# Tuning a nanobody against a toxin-antitoxin repressor

The starting design is a 125-residue nanobody aimed at a cytotoxic translational repressor from a Methanomicrobiales toxin-antitoxin system. Every structure and binding effect here is a computed estimate, not a measurement.

Target: MPYTVIWTEKALKNLKKLPRETAARIVAAVERTRANPLDHLHPLRGSPYFKLRVGNYRVILDLRKKAMIVYVIKVGKRENVYDRI

Starting nanobody: EVQLVESGGGLVEAGGSLRLSCVASGLTFSKATMAWFRQVPGQEREFVSHISPILDLTYYADSVKGRFTISRDNAKNAMYLQMNELKPDDTAVYYCAAARGYPTGNVPESHIDFWGQGTQVTVSS

Numbering runs sequentially along each chain, without an antibody scheme. The binder's CDR3 lies along a target strand, with Tyr102 and Thr104 pairing their backbones with target Trp7 and Val5. In CDR2, Ile54 rests on target Trp7 and Leu12, while Leu55 and Leu57 cover the helix carrying Ala23, Ala24 and Val27. In CDR1, Lys31 forms a salt bridge with target Glu9.

Each variant is built on the running best and compared with it. Swaps always refer to binder residues.

## 1. Tyr102→His

The Tyr102→His variant, set against the running best, is predicted to be a much weaker binder. Histidine keeps the backbone pairing and the contacts with target Trp7, Glu9 and Leu12, even adding a hydrogen bond to Glu9. However, binder Thr104 loses its hydrogen bond to Trp7, and the smaller, more polar ring may cover this patch less well.

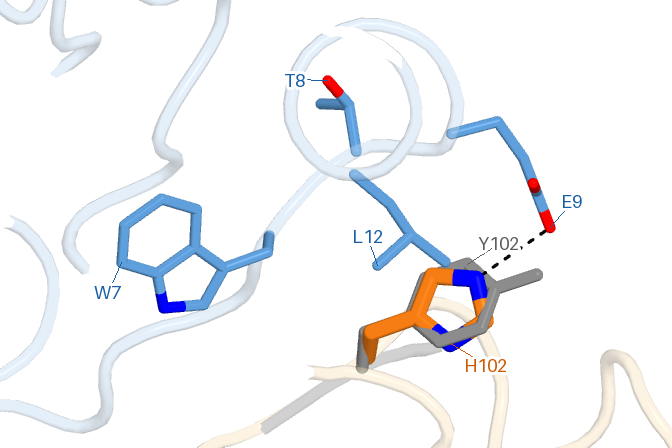
Tyr102→His beside target Trp7, Glu9 and Leu12, with the old side chain gray, the new one orange and target residues blue. Throughout, dashed lines are the polar contacts of just the one model drawn; the discussion ignores those that don't recur across predictions.

## 2. Tyr102→Pro

If the binder is given Tyr102→Pro, it is expected to bind far worse. The model finds no reliable placement for it. Proline lacks both the aromatic ring and the backbone NH, which probably undermines packing and pairing at target Trp7 together.

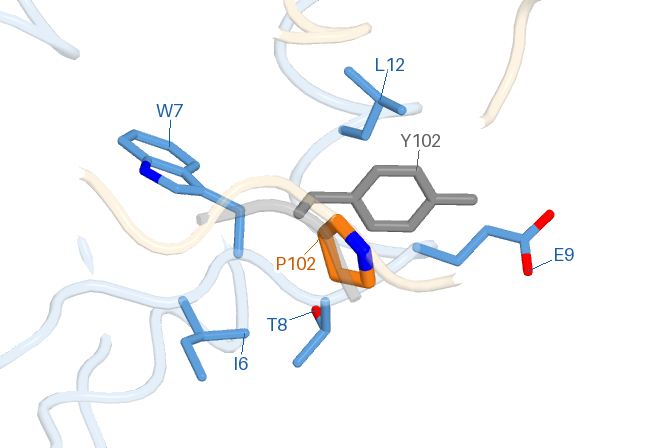
Tyr102→Pro laid onto the earlier pose, near target Trp7, Glu9 and Leu12.

## 3. Gly105→Ala

In a word, the prediction for Gly105→Ala is worse, and by a wide margin. Glycine grazes target Glu31 and Arg34, whereas alanine holds no consistent contact, and binder Leu57 leaves target Val27. CDR3 may need glycine's flexibility or tiny size here.

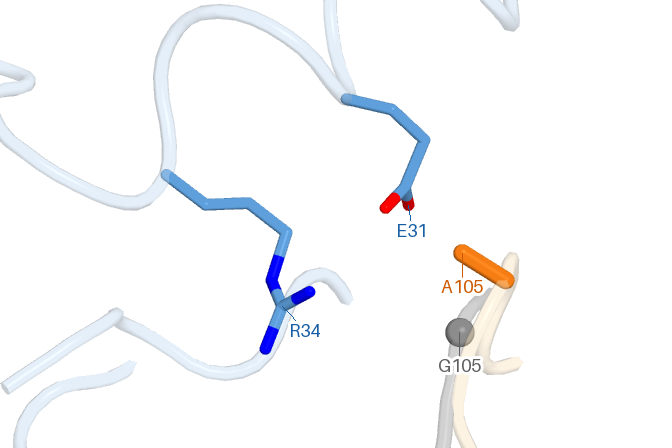
Gly105→Ala near target Glu31 and Arg34.

## 4. Leu55→Val

The Leu55→Val variant is modelled as a weaker binder. Leucine sits on target Ala23 and Ala24 while its backbone hydrogen-bonds to Arg20. Valine gives these up for Leu12, Leu15 and Lys16, and binder Ile54 slips off target Trp7. The shorter side chain seems to seat CDR2 differently.

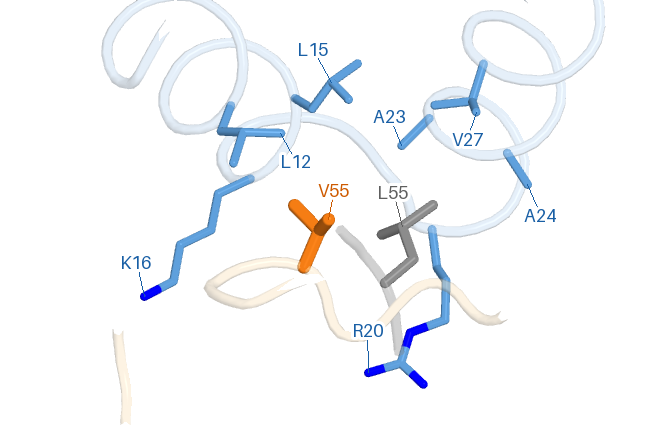
Leu55→Val among target Leu12, Leu15, Lys16, Arg20, Ala23 and Ala24.

## 5. Ile54→Val

Given Ile54→Val, the binder is predicted to bind better. Valine touches target Trp7 and Leu12 just as isoleucine does, with one carbon fewer, and binder Thr104 stops packing against target Glu31. The contacts do not explain the gain, though an easier fit is plausible. Val54 is carried forward.

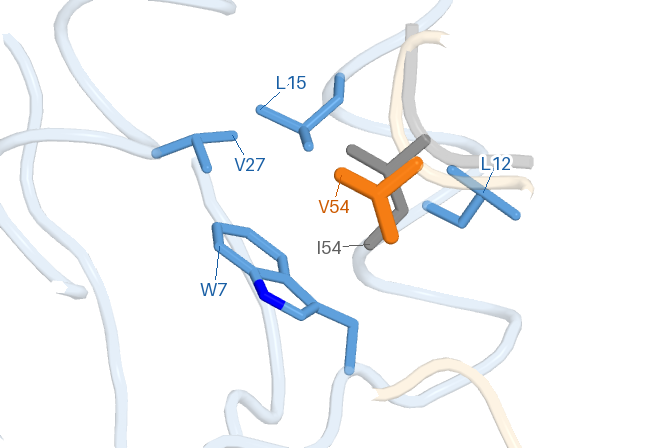
Ile54→Val beside target Trp7 and Leu12.

## 6. Leu55→Trp, Gly105→Asn, Pro108→Thr and His111→Val

The computed verdict on these four swaps is much worse. The binder shifts, Trp55 trades leucine's contacts for target Leu15 and Lys16, and binder Val54 loses target Trp7. Thr108 gives up target Thr4, while Val111 stays on Ile6. Asn105 adds hydrogen bonds to target Val5 and Glu31, apparently too little to compensate. No single swap can be blamed.

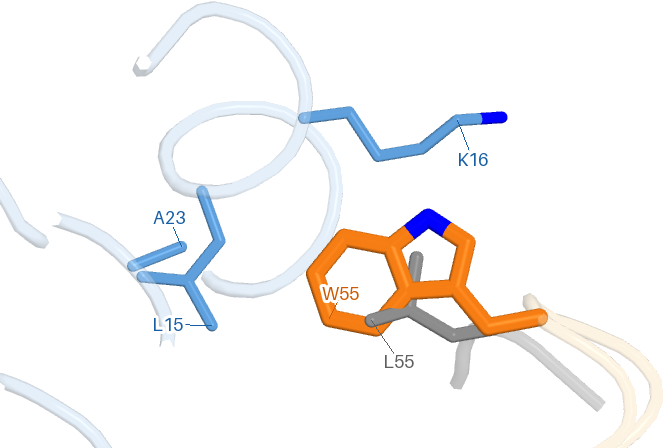
Leu55→Trp near target Leu15, Lys16 and Ala23, with the old binder laid onto the new pose.

## 7. Pro103→Phe

The Pro103→Phe variant is predicted to be a stronger binder. Proline only brushes target Val5 and Ile6, but phenylalanine lies against Thr4 and Ile6, probably burying more of the strand's surface. Binder Thr104 also reaches target Val27, and the Gly105 backbone gains a hydrogen bond to target Glu31. Phe103 joins the running best.

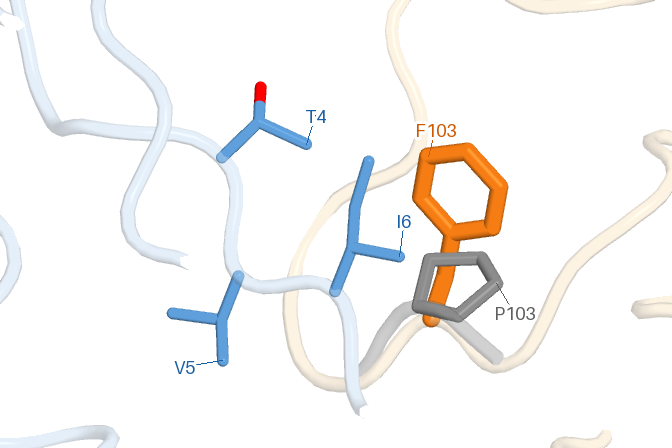
Pro103→Phe over target Thr4, Val5 and Ile6.

## 8. Leu55→Gly

With Leu55→Gly, the binder is expected to bind far worse. No trustworthy pose emerges. Removing the side chain takes away the hydrophobic cover for target Ala23 and Ala24, and may also loosen CDR2.

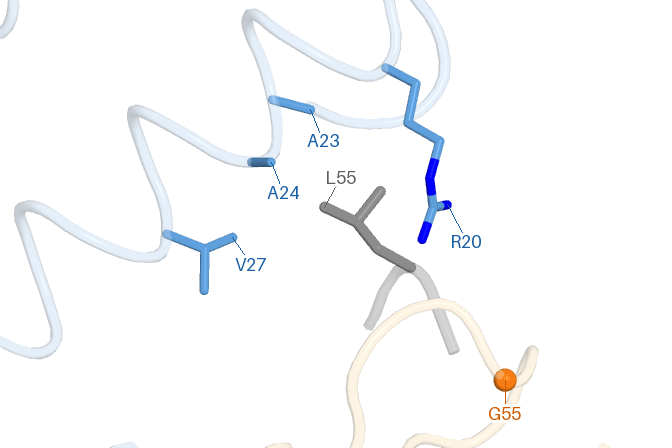
Leu55→Gly laid onto the earlier pose, near target Arg20, Ala23, Ala24 and Val27.

## 9. Gly101→Arg

Summed up in a word, Gly101→Arg is predicted to be neutral. Glycine has no lasting target contact, while arginine leans on target Ile6 without finding a charged partner. The added contact seems worth little, and the swap is not kept.

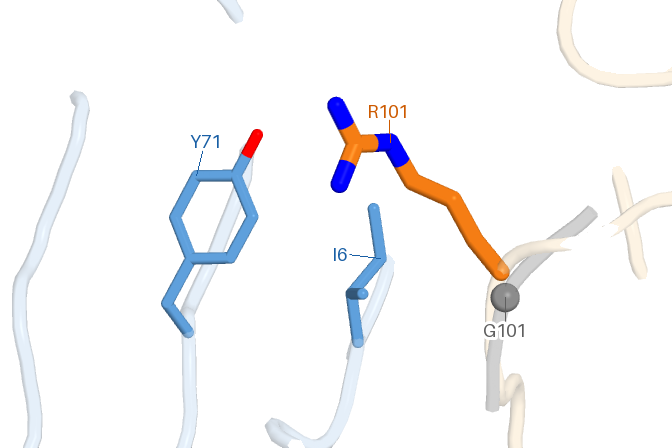
Gly101→Arg near target Ile6 and Tyr71.

## 10. Thr104→Val

The Thr104→Val variant is computed to be a much weaker binder. Valine has threonine's shape and keeps the backbone pairing with target Val5, but it has no hydroxyl to hydrogen-bond with Trp7. Binder Gly105 also loses its bond to target Glu31. A new backbone bond to target Arg34 apparently cannot replace this polar network.

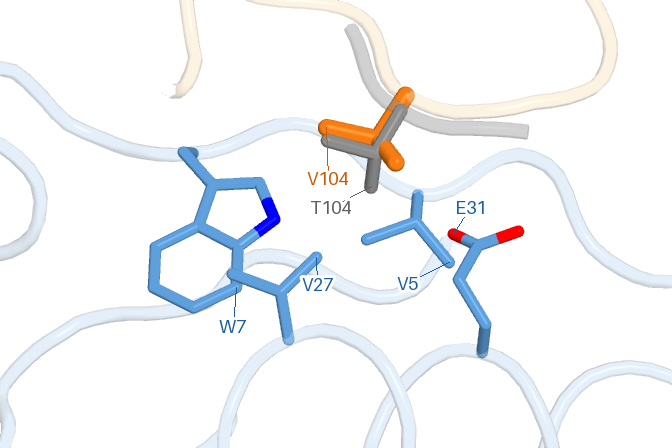
Thr104→Val among target Val5, Trp7, Val27 and Glu31.

## 11. Leu55→Phe

If the binder is given Leu55→Phe, it is predicted to bind worse. The ring keeps target Ala23 and reaches Leu15 and Val27, but loses Ala24 and the backbone hydrogen bond to Arg20. Since both smaller and larger residues fall short, this site seems to select for leucine's shape.

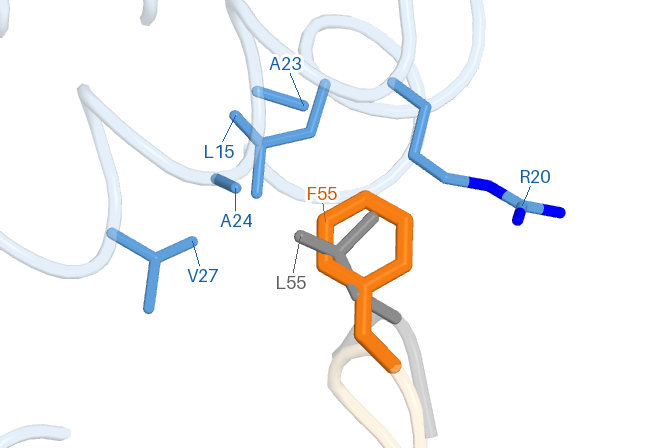
Leu55→Phe among target Leu15, Arg20, Ala23, Ala24 and Val27.

## 12. Phe29→Leu, Ala99→Val, Thr104→Ser and Gly105→Glu

The prediction for this combination is much worse. Binder positions 29 and 99 stay off the target. Ser104 still hydrogen-bonds to target Trp7 but loses the backbone pairing with Val5. Glu105 forms a salt bridge with target Arg34, yet brings its negative charge close to Glu31, where glycine had a backbone hydrogen bond. Either swap could be costly, but neither is isolated.

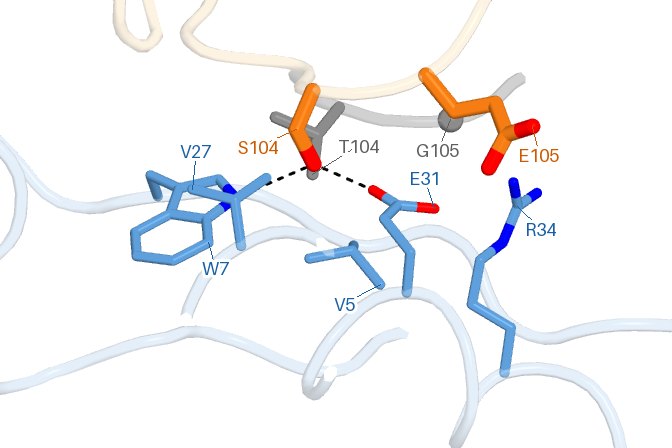
Thr104→Ser and Gly105→Glu near target Val5, Trp7, Glu31 and Arg34.

## 13. Phe29→Val, Lys31→Arg, Gly101→Arg and His111→Leu

This variant, set against the running best, is predicted to be a stronger binder. Val29 stays clear of the target, and Arg31 preserves the salt bridge with target Glu9 while approaching the like-charged Lys16. Arg101 rests on target Ile6, Leu111 only skims the Ile69 that histidine packed against, and binder Pro108 regains target Thr4.

Gly101→Arg was neutral alone, and the contacts do not reveal where the gain comes from. All four swaps are carried forward.

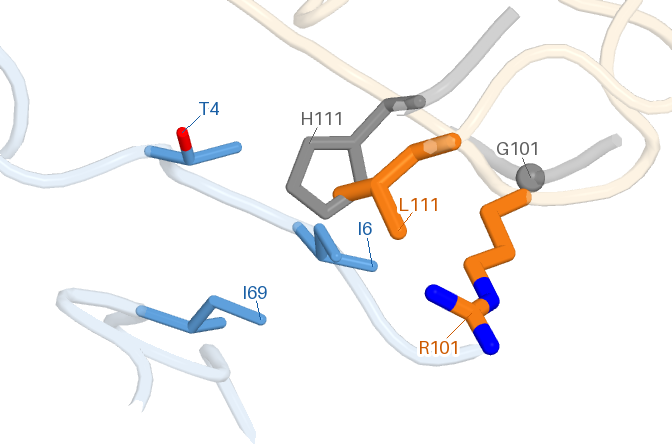
His111→Leu and Gly101→Arg near target Thr4, Ile6 and Ile69.

## 14. Asn106→Asp

Given Asn106→Asp, the binder is expected to bind no differently, so asparagine stays. A glancing contact with target Thr4 and Arg34 becomes a salt bridge with Arg34. Such pairs often gain little, perhaps because both charges are already well served by water.

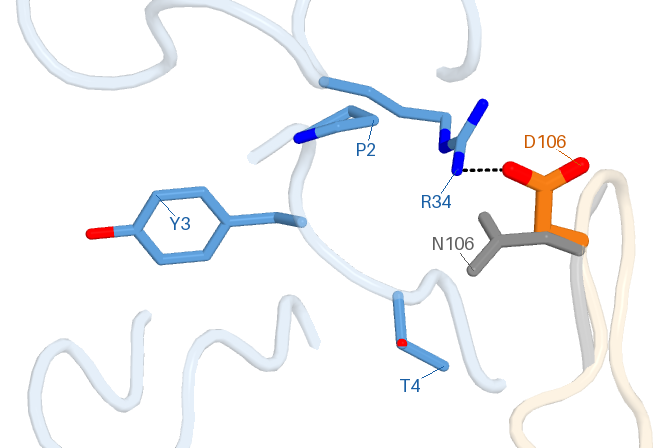
Asn106→Asp near target Thr4 and Arg34.

## 15. Tyr102→Glu

The computed verdict on Tyr102→Glu is far worse. The backbone pairing and the contact with target Leu12 survive, but packing on Trp7, Thr8 and Glu9 disappears, along with the hydrogen bond to Glu9 that tyrosine makes in the running best. As with histidine, backbone pairing seems insufficient without tyrosine's broad ring.

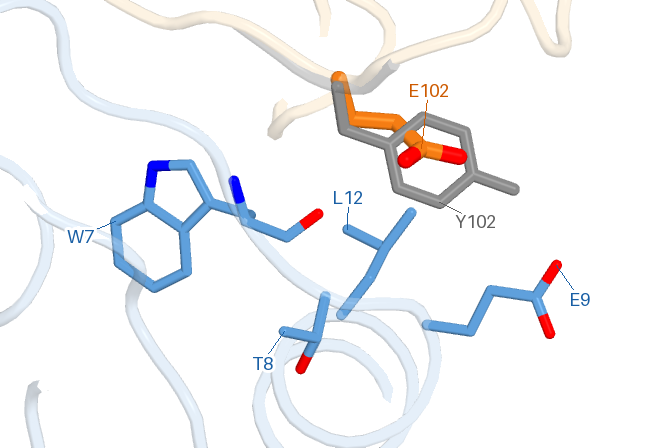
Tyr102→Glu beside target Trp7, Thr8, Glu9 and Leu12.

## 16. Arg31→Glu

The Arg31→Glu variant is modelled as an equivalent binder and is not kept. Reversing the charge removes the salt bridge with target Glu9, but also the close approach to Lys16. These effects may cancel, or both may be small.

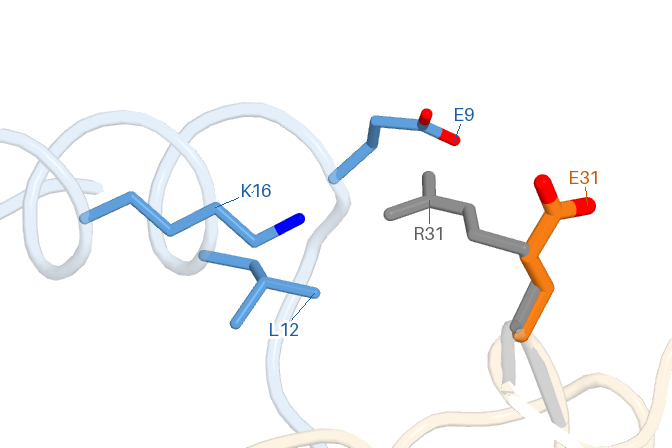
Arg31→Glu near target Glu9, Leu12 and Lys16.

## 17. Arg31→Tyr

With Arg31→Tyr, the binder is expected to bind about the same. Tyrosine finds no stable contact to replace the bridge to target Glu9, and binder Thr104 loses a hydrogen bond to target Glu31. Neither loss appears to matter much, and arginine stays.

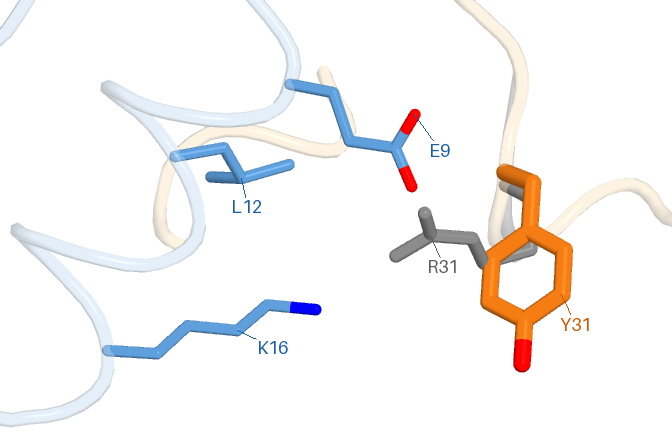
Arg31→Tyr near target Glu9, Leu12 and Lys16.

## 18. Thr104→Asn

In a word, the prediction for Thr104→Asn is worse. Threonine pairs with target Val5 and hydrogen-bonds to Trp7 and Glu31, whereas asparagine merely grazes them. Binder Gly105 loses its bond to target Glu31 too. Polarity alone seems inadequate without threonine's compact geometry.

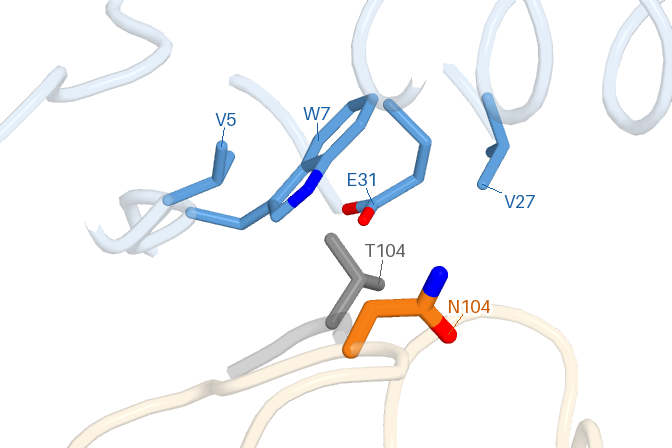
Thr104→Asn among target Val5, Trp7, Val27 and Glu31.

## 19. Arg31→Lys

The Arg31→Lys variant is predicted to be an equivalent binder, leaving the running best unchanged. Lysine keeps the positive charge but holds no steady bridge to target Glu9. Together with glutamate and tyrosine, this suggests that binder position 31 contributes little.

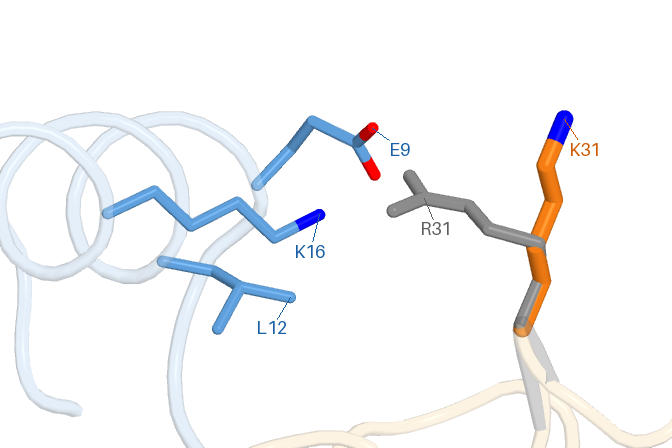
Arg31→Lys near target Glu9, Leu12 and Lys16.

## What this target wants

The best design overall is variant 13, carrying Phe29→Val, Lys31→Arg, Ile54→Val, Gly101→Arg, Pro103→Phe and His111→Leu. It is predicted to bind far better than the start, with a confidently modelled interface.

Final nanobody: EVQLVESGGGLVEAGGSLRLSCVASGLTVSRATMAWFRQVPGQEREFVSHISPVLDLTYYADSVKGRFTISRDNAKNAMYLQMNELKPDDTAVYYCAAARRYFTGNVPESLIDFWGQGTQVTVSS

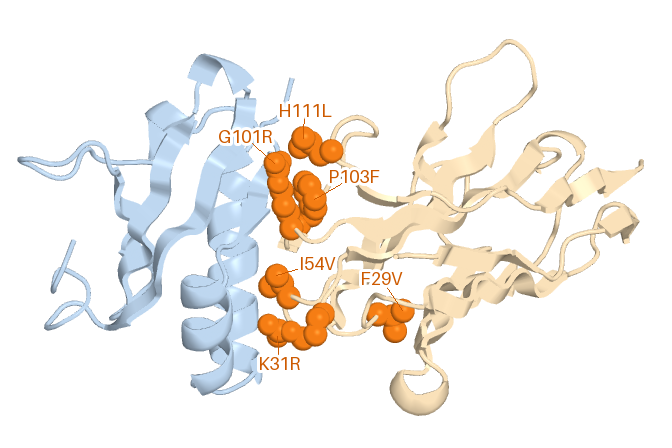
The final complex, with the target pale blue, the binder pale orange and side chains that differ from the start as orange spheres.

The predictions favor a CDR3 that pairs its backbone with target Val5 and Trp7. Along it, they prefer tyrosine at 102 to cover target Trp7, Thr8, Glu9 and Leu12, phenylalanine at 103 over Thr4 and Ile6, threonine at 104 to hydrogen-bond with Trp7 and Glu31, and glycine at 105. In CDR2, they favor modest aliphatic side chains: valine at 54 against target Trp7 and Leu12, and leucine at 55 on Ala23, Ala24 and Val27.

They disfavor proline or smaller polar residues at binder position 102, losing or repositioning the hydroxyl at 104, adding a side chain at 105, and shrinking or enlarging Leu55. Salt bridges from binder positions 31 and 106 appear optional, so the predictions reward shape and backbone pairing ahead of extra charge.